# Antibody Fv changes against a bacterial MoaD/ThiS family protein

The target is a bacterial MoaD/ThiS family protein: MALKIEVEFSPVFQTAFQSSSVLIELDEDEGTVKGLLRRLSSESEGKITSLLFEEGSDSVLPGLMVMVNNRMFTGPALNEQVVHLRDEDRVSLLYFVSGG

The starting Fv, with VH and VL each numbered sequentially: VH: QVQLQESGPGLVKPSQTLSLTCTVSGYTNDLLVYWNWIRQHPGKGLEWIGYIDYDGDTSYNPSLKSRVTISRDTSKNQFSLKLSSVTAADTAVYYCARERGPRFYWGQGTLVTVSS VL: DVVMTQSPLSLPVTLGQPASISCRSSQSLLNEYGLYYLEWFQQRPGQSPRLLIYGGPFRESGVPDRFSGSGSGTDFTLKISRVEAEDVGVYYCYQDYTTPFTFGQGTKLEIK

A model of the two together, with the target as the first chain:
């Protein structure tokens, strides 16, 4: 069964996707926040990978903030525990950048 | 592991230009990075001097007016501070700092004394 | 300029007791996404500052969990649940919401 995830992008991600949002379909076996991040990296042809993961690593960068519906997860939180997604979840990708 | 090291003269005469270089190592990309200079006057708190960002844009503390220039040499992983027309009031420990997302790495600091 | 006001400026604490440091900003540090541009730095004697807390409540990697940040709007607090000897130093709040970026005056924590 595929999970349908609506992903909204803050401006730093929007240039790579040429859109403010995308719909991503995940297999239930990849239905985690990190699974989604890996899929988004490949669908951007690697353009956003350096905003998501430490170089050469599966570790999520501390500057990444991921909102799942109304719950905010930091990069460190995503490295310490698995966060599962449900069908029709809304995910927002944000990046912590100085200057508000 | 990101490491920063300030270098430059420890003593500068009044009216001259203070010039420091920060050498950065242990990082792999500069996307969304801010390269800061911050100083600490003897026995006092911290003062932000300014930054140069990943796009090459600068922002400077207005308290230093037009005396500040921050520049970057990406081929050498270095960024520099120039503070012109120094006085004794510019005596401080000068820190460089690399900021990416919330990660904020400081150099060891270098004391610059402005004295005849 | 955003003025950052810390209280107290001097904080003598008995070893093993809690400590609390207040920081007030002259304007909101909240962005449109619900993130606070408020950091806490620790400067131990003779050392460079290091990041403890970012974005309001978020702890930097490697920082002990006895350190916590909280607050909303313009009022922020750094708490140490049980002060240890290694916690001696000066603590600064810092805003990076708008330039010029500014620090509080610092709070000197001492063991009495």
């Amino acid at each position: 069964m595929a999970l349908k995830i609506e992903v909204e992008f803050s401006p730093v991600f929007q240039t790579a996707f040429q859109s403010s949002s995308v719909l991503i379909e995940l297999d239930e076996d990849e239905g985690t926040v990190k699974g989604l991040l890996r899929r988004l990296s490949s669908e951007s042809e690697g353009k956003i990978t350096s905003l998501l993961f430490e170089e050469g690593s599966d570790s999520v960068l501390p500057g990444l903030m991921v909102m799942v519906n109304n719950r905010m997860f930091t990069g460190p939180a995503l490295n310490e525990q698995v966060v599962h997604l449900r069908d029709e979840d809304r995910v927002s990708l944000l990046y912590f950048v100085s200057g508000g | 592991q990101v490491q920063l090291q300030e270098s430059g003269p420890g003593l500068v005469k009044p009216s001259q230009t203070l010039s420091l270089t920060c050498t950065v190592s242990g990082y792999t990309n500069d996307l969304l990075v801010y390269w800061n200079w911050i100083r600490q006057h003897p026995g006092k708190g911290l003062e932000w001097i300014g930054y140069i960002d990943y796009d090459g844009d600068t922002s400077y503390n207005p308290s230093l007016k037009s005396r500040v220039t921050i520049s970057r040499d990406t081929s050498k992983n270095q960024f520099s501070l120039k503070l012109s027309s120094v006085t004794a009031a510019d005596t401080a420990v000068y820190y460089c700092a690399r900021e990416r997302g919330p990660r904020f790495y400081w150099g060891q600091g270098t004391l610059v004394t402005v004295s005849s | 300029d955003v003025v950052m006001t810390q209280s107290p400026l001097s904080l003598p604490v008995t070893l093993g007791q809690p400590a609390s440091i207040s920081c007030r900003s002259s304007q909101s540090l909240l962005n449109e996404y619900g993130l606070y541009y408020l950091e806490w730095f620790q400067q131990r004697p003779g050392q460079s500052p290091r990041l403890l807390i970012y974005g309001g409540p978020f702890r930097e990697s490697g920082v002990p969990d006895r350190f916590s940040g909280s607050g909303s709007g313009t009022d922020f607090t750094l708490k140490i649940s049980r002060v240890e000897a290694e916690d001696v130093g000066v603590y600064y709040c810092y805003q990076d919401y708008t330039t010029p970026f500014t620090f509080g005056q610092g709070t000197k924590l001492e063991i009495k």

All structures and binding outcomes here are computed predictions, not measurements.

## CDR-L1 and CDR-L3

The first mutant combines VL Y36->F and VL Y97->S. Predicted call: it reduces binding. Position 36 only grazes target F96 with either ring. VL S97 keeps the backbone hydrogen bond to G100, the target's last residue, but loses the tyrosine's packing against it, and VL Y37 also lets go of G100. Poorer cover for the target's tail is a plausible cause, though the two changes are not separated. The start remains the running best.

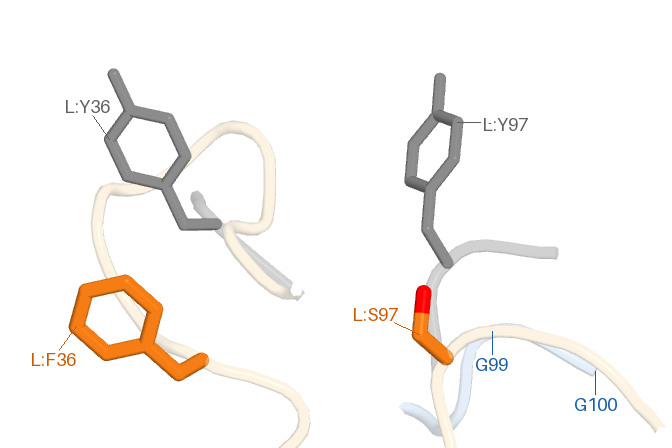
VL Y97->S and VL Y36->F near target G99 and G100, with old side chains gray, new ones orange and target residues blue. In every panel, a dashed line is a polar contact in that particular model; some don't hold up in repeat predictions, and the text doesn't count them.

## CDR-H3 and CDR-H1

Introducing VH W35->D, VH P102->R and VH R103->H increases the predicted affinity. Position 35 has no steady target contact before or after. VH R102 keeps the proline's packing on target P62 and G63, while its longer side chain also reaches F96 and hydrogen-bonds to S98. VH H103 trades a salt bridge with target E54 for a hydrogen bond and packing, and VH G101 gains a backbone hydrogen bond to target G63. The arginine's reach looks useful, but credit belongs to the set, and all three enter the running best.

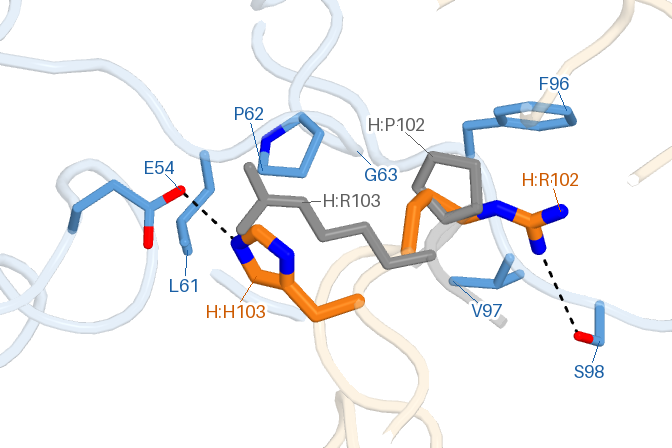
VH P102->R and VH R103->H with target E54, P62, G63, F96 and S98.

Carrying VH G101->N and VH R102->F, the binder forms a predicted interaction far weaker than that of the running best. VH N101 hydrogen-bonds to the target backbone at G63, L94 and F96, and VH F102 packs on target M65 and F96. However, the pose shifts, position 102 loses target P62, G63 and S98, and VH H103 loses target E54. The new contacts apparently cannot make up for the old arrangement, and both changes are dropped.

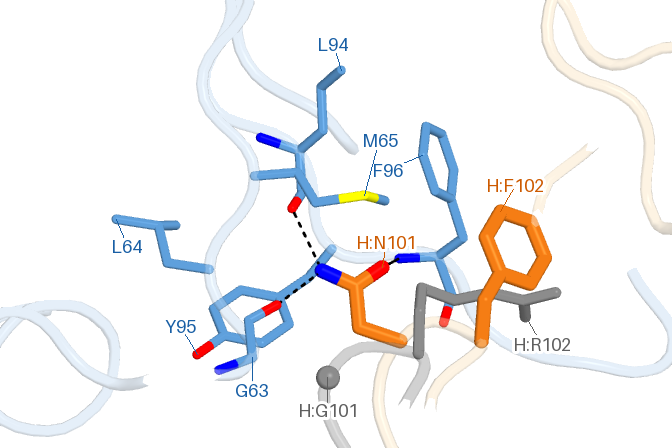
VH G101->N and VH R102->F near target G63, M65, L94 and F96, with the old binder overlaid on the new pose.

Next is VH L31->I, in CDR-H1. Predicted call: it enhances binding. Both leucine and isoleucine pack on V12, in a target helix, so the contacts do not explain the gain. Isoleucine branches closer to the backbone and may fit this hydrophobic spot more snugly. It joins the running best.

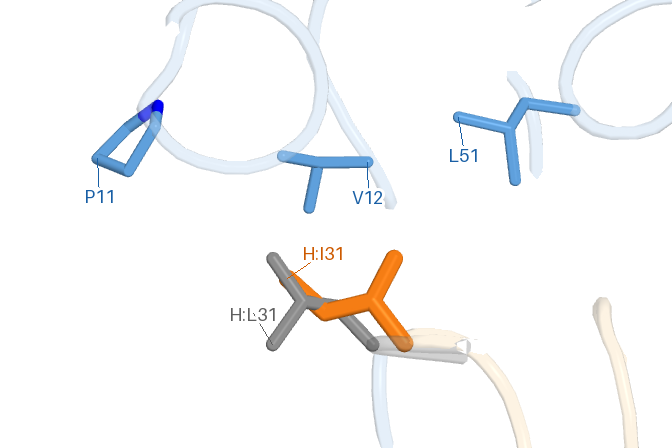
VH L31->I beside target P11, V12 and L51.

Introducing VH G101->H lowers the modelled affinity. Histidine packs on target L61 and Y95, but the glycine's backbone hydrogen bond to target G63 disappears, as does the bond from VH R100 to the target S50 backbone. Having no side chain probably lets glycine bring the loop close to the target, so it stays.

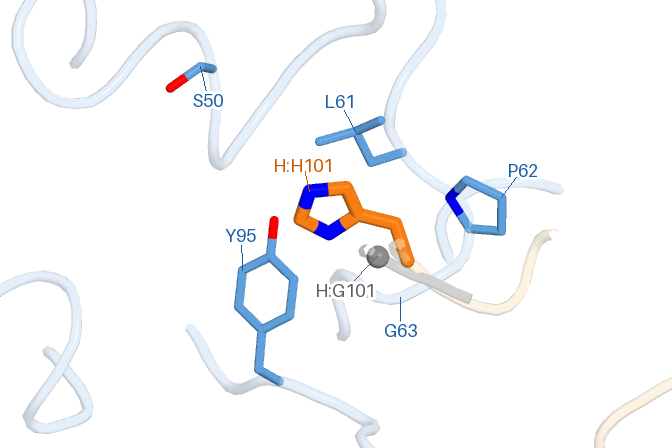
VH G101->H among target S50, L61, G63 and Y95.

With VH L32->M, VH Y34->Q and VH R102->T, the computed interaction is weaker than that of the running best. VH M32 keeps target Y95 but exchanges L51 for L61 and P62, and position 34 makes only glancing contact either way. VH T102 touches target F96 and bonds to the P62 backbone, but loses S98. The pose shifts, and VH R100, G101 and H103 all lose their original hydrogen bonds. A new salt bridge from VH R100 to target E54 does not appear to compensate, and none of the three is kept.

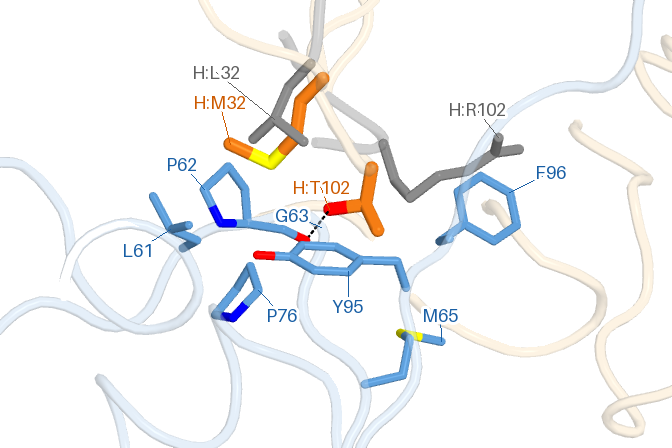
VH R102->T and VH L32->M near target L61, P62, Y95 and F96, with the old binder overlaid on the new pose.

## The VL side of the interface

The next mutant pairs VL Y33->I with the framework change VL Y54->W. Predicted call: binding is about the same. VL I33 retains target M65 and M72 but loses L94, while the larger ring of VL W54 adds target F96 to its contacts with P62 and P76. The loss and gain may cancel, or both may matter little. The running best keeps its tyrosines.

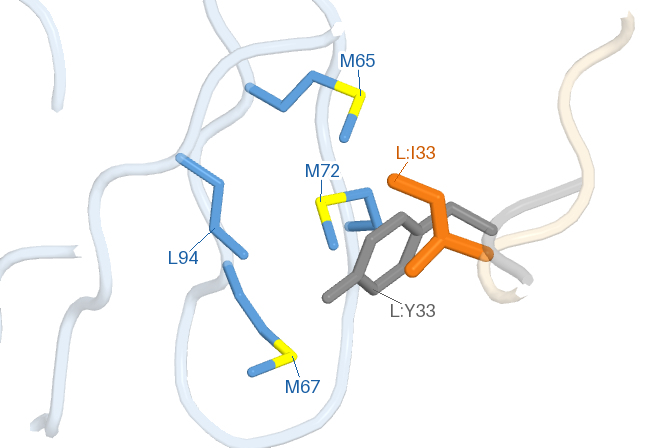
VL Y33->I against target M65, M72 and L94.

## CDR-H3 and the surrounding loops

Introducing VH R100->K sharply decreases the predicted affinity. Arginine hydrogen-bonds to the backbone of target S50, whereas lysine, with the same charge but shorter reach and fewer hydrogen-bond donors, only brushes that residue. The bond from VH R102 to target S98 also goes, along with VH H103's packing on target E54. The penalty may reflect this wider loosening of CDR-H3 more than the S50 bond itself. Arginine stays.

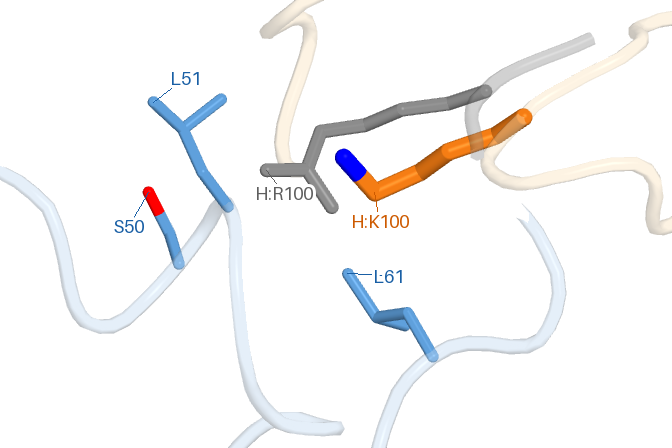
VH R100->K beside target S50, L51 and L61.

Carrying VH G101->L and VL L35->Y, the binder is expected to interact more weakly than the running best. VL Y35 keeps the leucine's packing on target M65 and F96 but loses T74. VH L101 packs on target Y95 and, like histidine before it, gives up the backbone bond to G63, while VH R100 again loses target S50. The repeat points to crowding at position 101, although the VL change may contribute. Neither is kept.

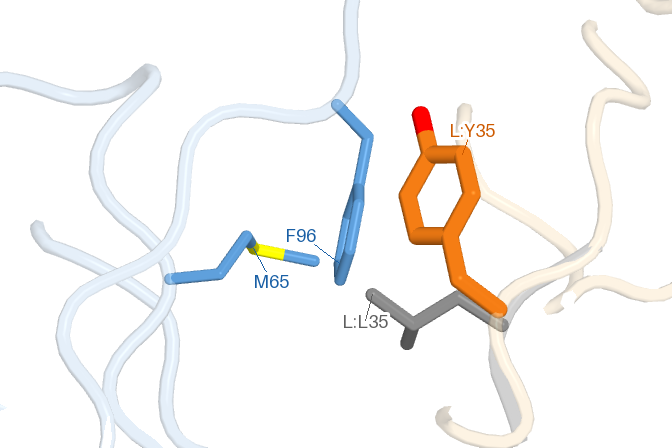
VL L35->Y near target M65 and F96, with the old binder overlaid on the new pose.

Now take VH T28->I with VL E60->Y. Predicted call: the pair enhances binding. Position 28 has no steady target contact with either side chain, and VL Y60 only skims target P62, where glutamate had no steady contact. Elsewhere, VL Y54 gains a hydrogen bond to the target P62 backbone, VL F58 picks up target M65 and VH L32 picks up target V12, while VL Y33 loses target M65 and M72. The benefit may be indirect and cannot be assigned to either change alone. Both enter the running best.

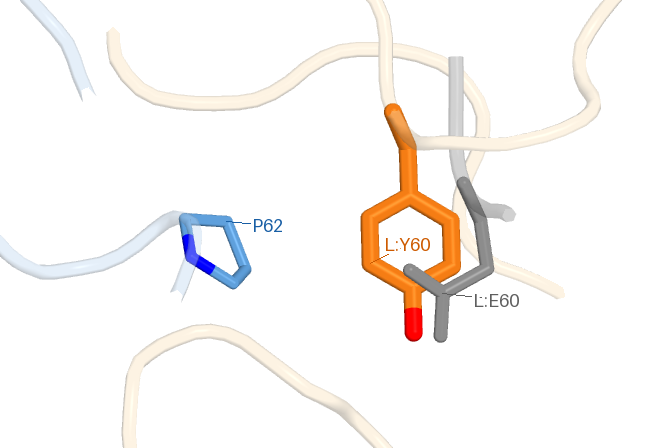
VL E60->Y next to target P62.

Introducing VH R100->K into this updated binder leaves the predicted affinity about unchanged. Lysine again loses the backbone bond to target S50 and only grazes S50 and Y95. This time VH R102 keeps its bond to target S98, and VL Y60 packs on target P62. The S50 bond therefore seems dispensable when the rest of the loop holds. With no gain on offer, the running best retains arginine.

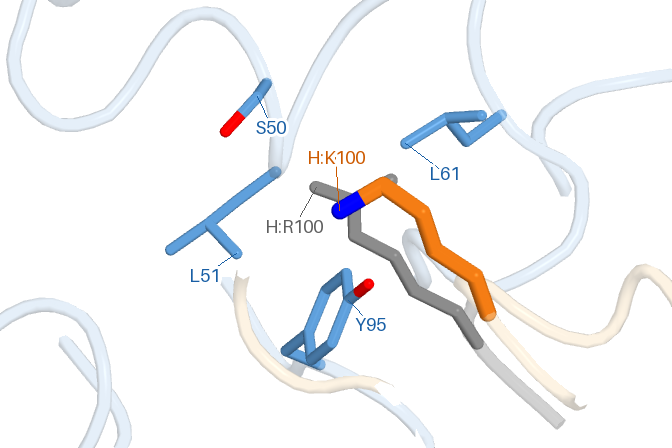
VH R100->K with target S50, L51, L61 and Y95.

With VH H103->L, the modelled interaction is weaker than that of the running best. Leucine packs on target E54, L61 and P62, but cannot hydrogen-bond to the E54 carboxylate as histidine does. Next door, VH R102 switches its bond from target S98 to the F96 backbone. A polar partner seems to suit this acidic spot better than extra hydrophobic surface, and histidine stays.

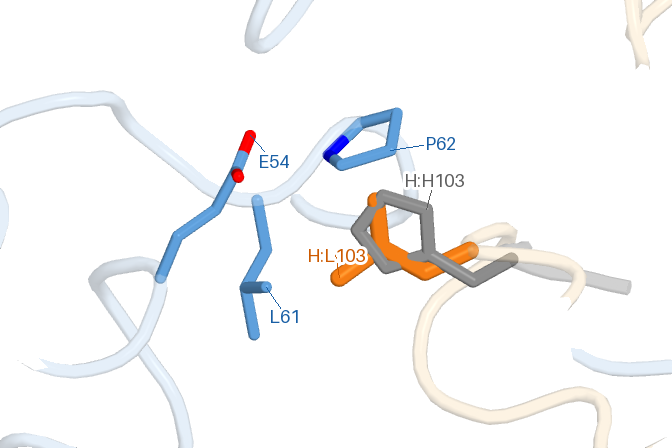
VH H103->L against target E54, L61 and P62.

VH R102->L follows, on its own. Predicted call: it greatly reduces binding. Leucine packs on the same target residues, P62, G63 and F96, but has no polar tip to bond with S98. Elsewhere, VH L32, VL F58 and VL Y97 lose packing on target V12, M65 and G100, respectively. This single change suggests that packing alone is not enough at position 102, so arginine remains.

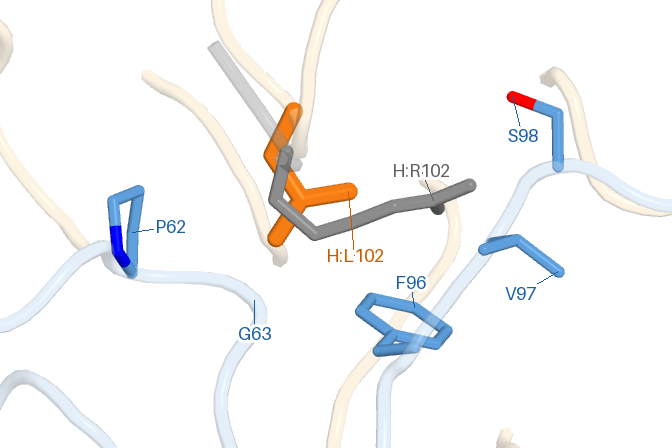
VH R102->L among target P62, G63, F96 and S98.

## CDR-H1 and its neighbors

Introducing VH Y34->F leaves the computed affinity about where it is. Phenylalanine keeps the tyrosine's packing on target S98 and adds V97. The hydroxyl seems to contribute little in this binder, but removing it brings no clear benefit, and the running best is unchanged.

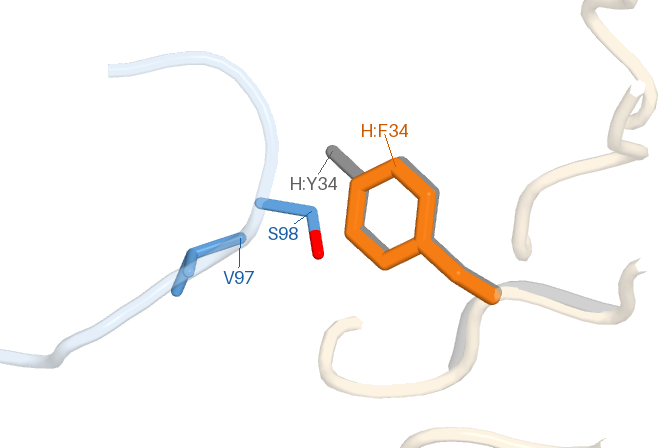
VH Y34->F beside target V97 and S98.

Carrying VH V33->A, the binder forms a predicted interaction stronger than that of the running best. Neither valine nor alanine makes steady contact with the target. The gains appear on the other chain, where VL Y37 hydrogen-bonds to the target Y95 backbone and VL F58 packs on target F96. A smaller side chain may let the loops settle differently, though the contacts do not show how. Alanine is carried forward.

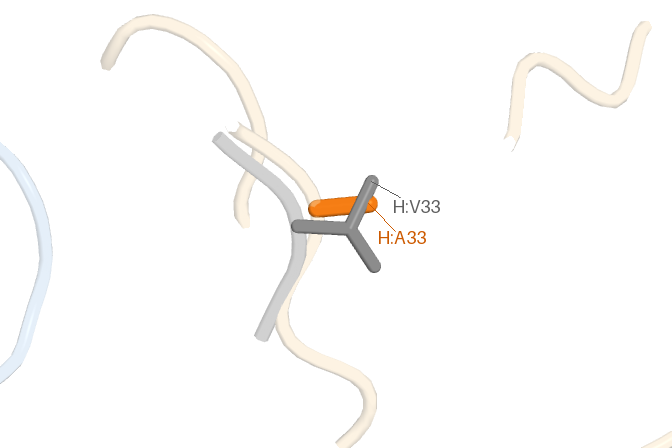
VH V33->A, with no target residue close enough to be drawn.

Another mutant combines VH I31->N, VH R102->Y and VL Y97->M. Predicted call: it greatly reduces binding. No reliable bound arrangement emerges, so the new contacts cannot be described. The changes replace the side chains that pack on target V12, span P62 to S98 and cover G100. Any of them could be responsible, and all are dropped.

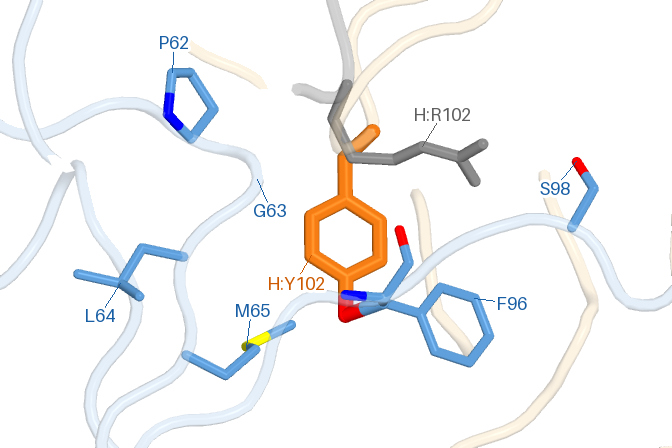
VH R102->Y with target P62, G63, M65, F96 and S98.

## What the predictions favor on this target

The best design overall carries VH T28->I, L31->I, V33->A, W35->D, P102->R and R103->H, plus VL E60->Y. It is predicted to bind far better than the start, with a confidently modelled interface.

Its sequence: VH: QVQLQESGPGLVKPSQTLSLTCTVSGYINDILAYDNWIRQHPGKGLEWIGYIDYDGDTSYNPSLKSRVTISRDTSKNQFSLKLSSVTAADTAVYYCARERGRHFYWGQGTLVTVSS VL: DVVMTQSPLSLPVTLGQPASISCRSSQSLLNEYGLYYLEWFQQRPGQSPRLLIYGGPFRYSGVPDRFSGSGSGTDFTLKISRVEAEDVGVYYCYQDYTTPFTFGQGTKLEIK

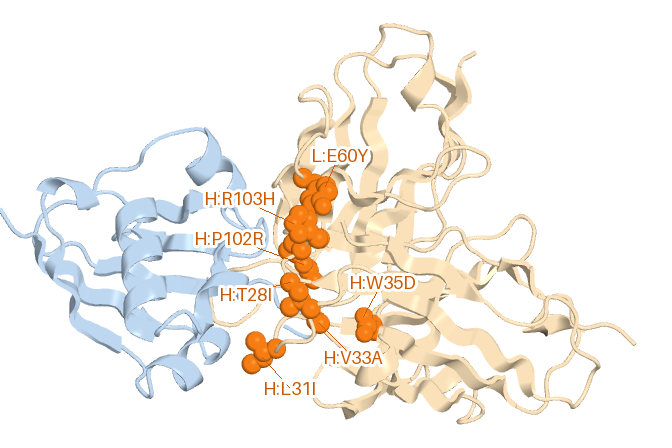
The whole final complex, with the target pale blue, the binder pale orange and side chains that differ from the start as orange spheres.

The predictions favor a CDR-H3 with glycine at VH 101 to meet the target G63 backbone, arginine at VH 102 to pack on target P62 and F96 while bonding to S98, and a hydrogen-bonding residue such as histidine at VH 103 for target E54. Arginine is the safer choice at VH 100, since lysine is tolerated in only one of two backgrounds.

Around that loop, the models favor hydrophobic cover: isoleucine at VH 31 on target V12, leucine at VH 32 on target L51 and Y95, and VL L35 and F58 on target M65 and F96. The target's tail, from V97 to G100, is held by hydrogen bonds from VH E99 and VL D96 and by aromatic rings at VH 34 and VL 37, 97 and 101. Of those six positions, only VH 34 is tested alone, and it accepts either tyrosine or phenylalanine. Positions off the interface can matter too, as alanine at VH 33 suggests.

The predictions argue against adding bulk at VH 101, replacing the polar side chains at VH 102 or 103 with purely hydrophobic ones, and accepting new contacts at the cost of CDR-H3's hydrogen bonds to target E54, G63 and S98.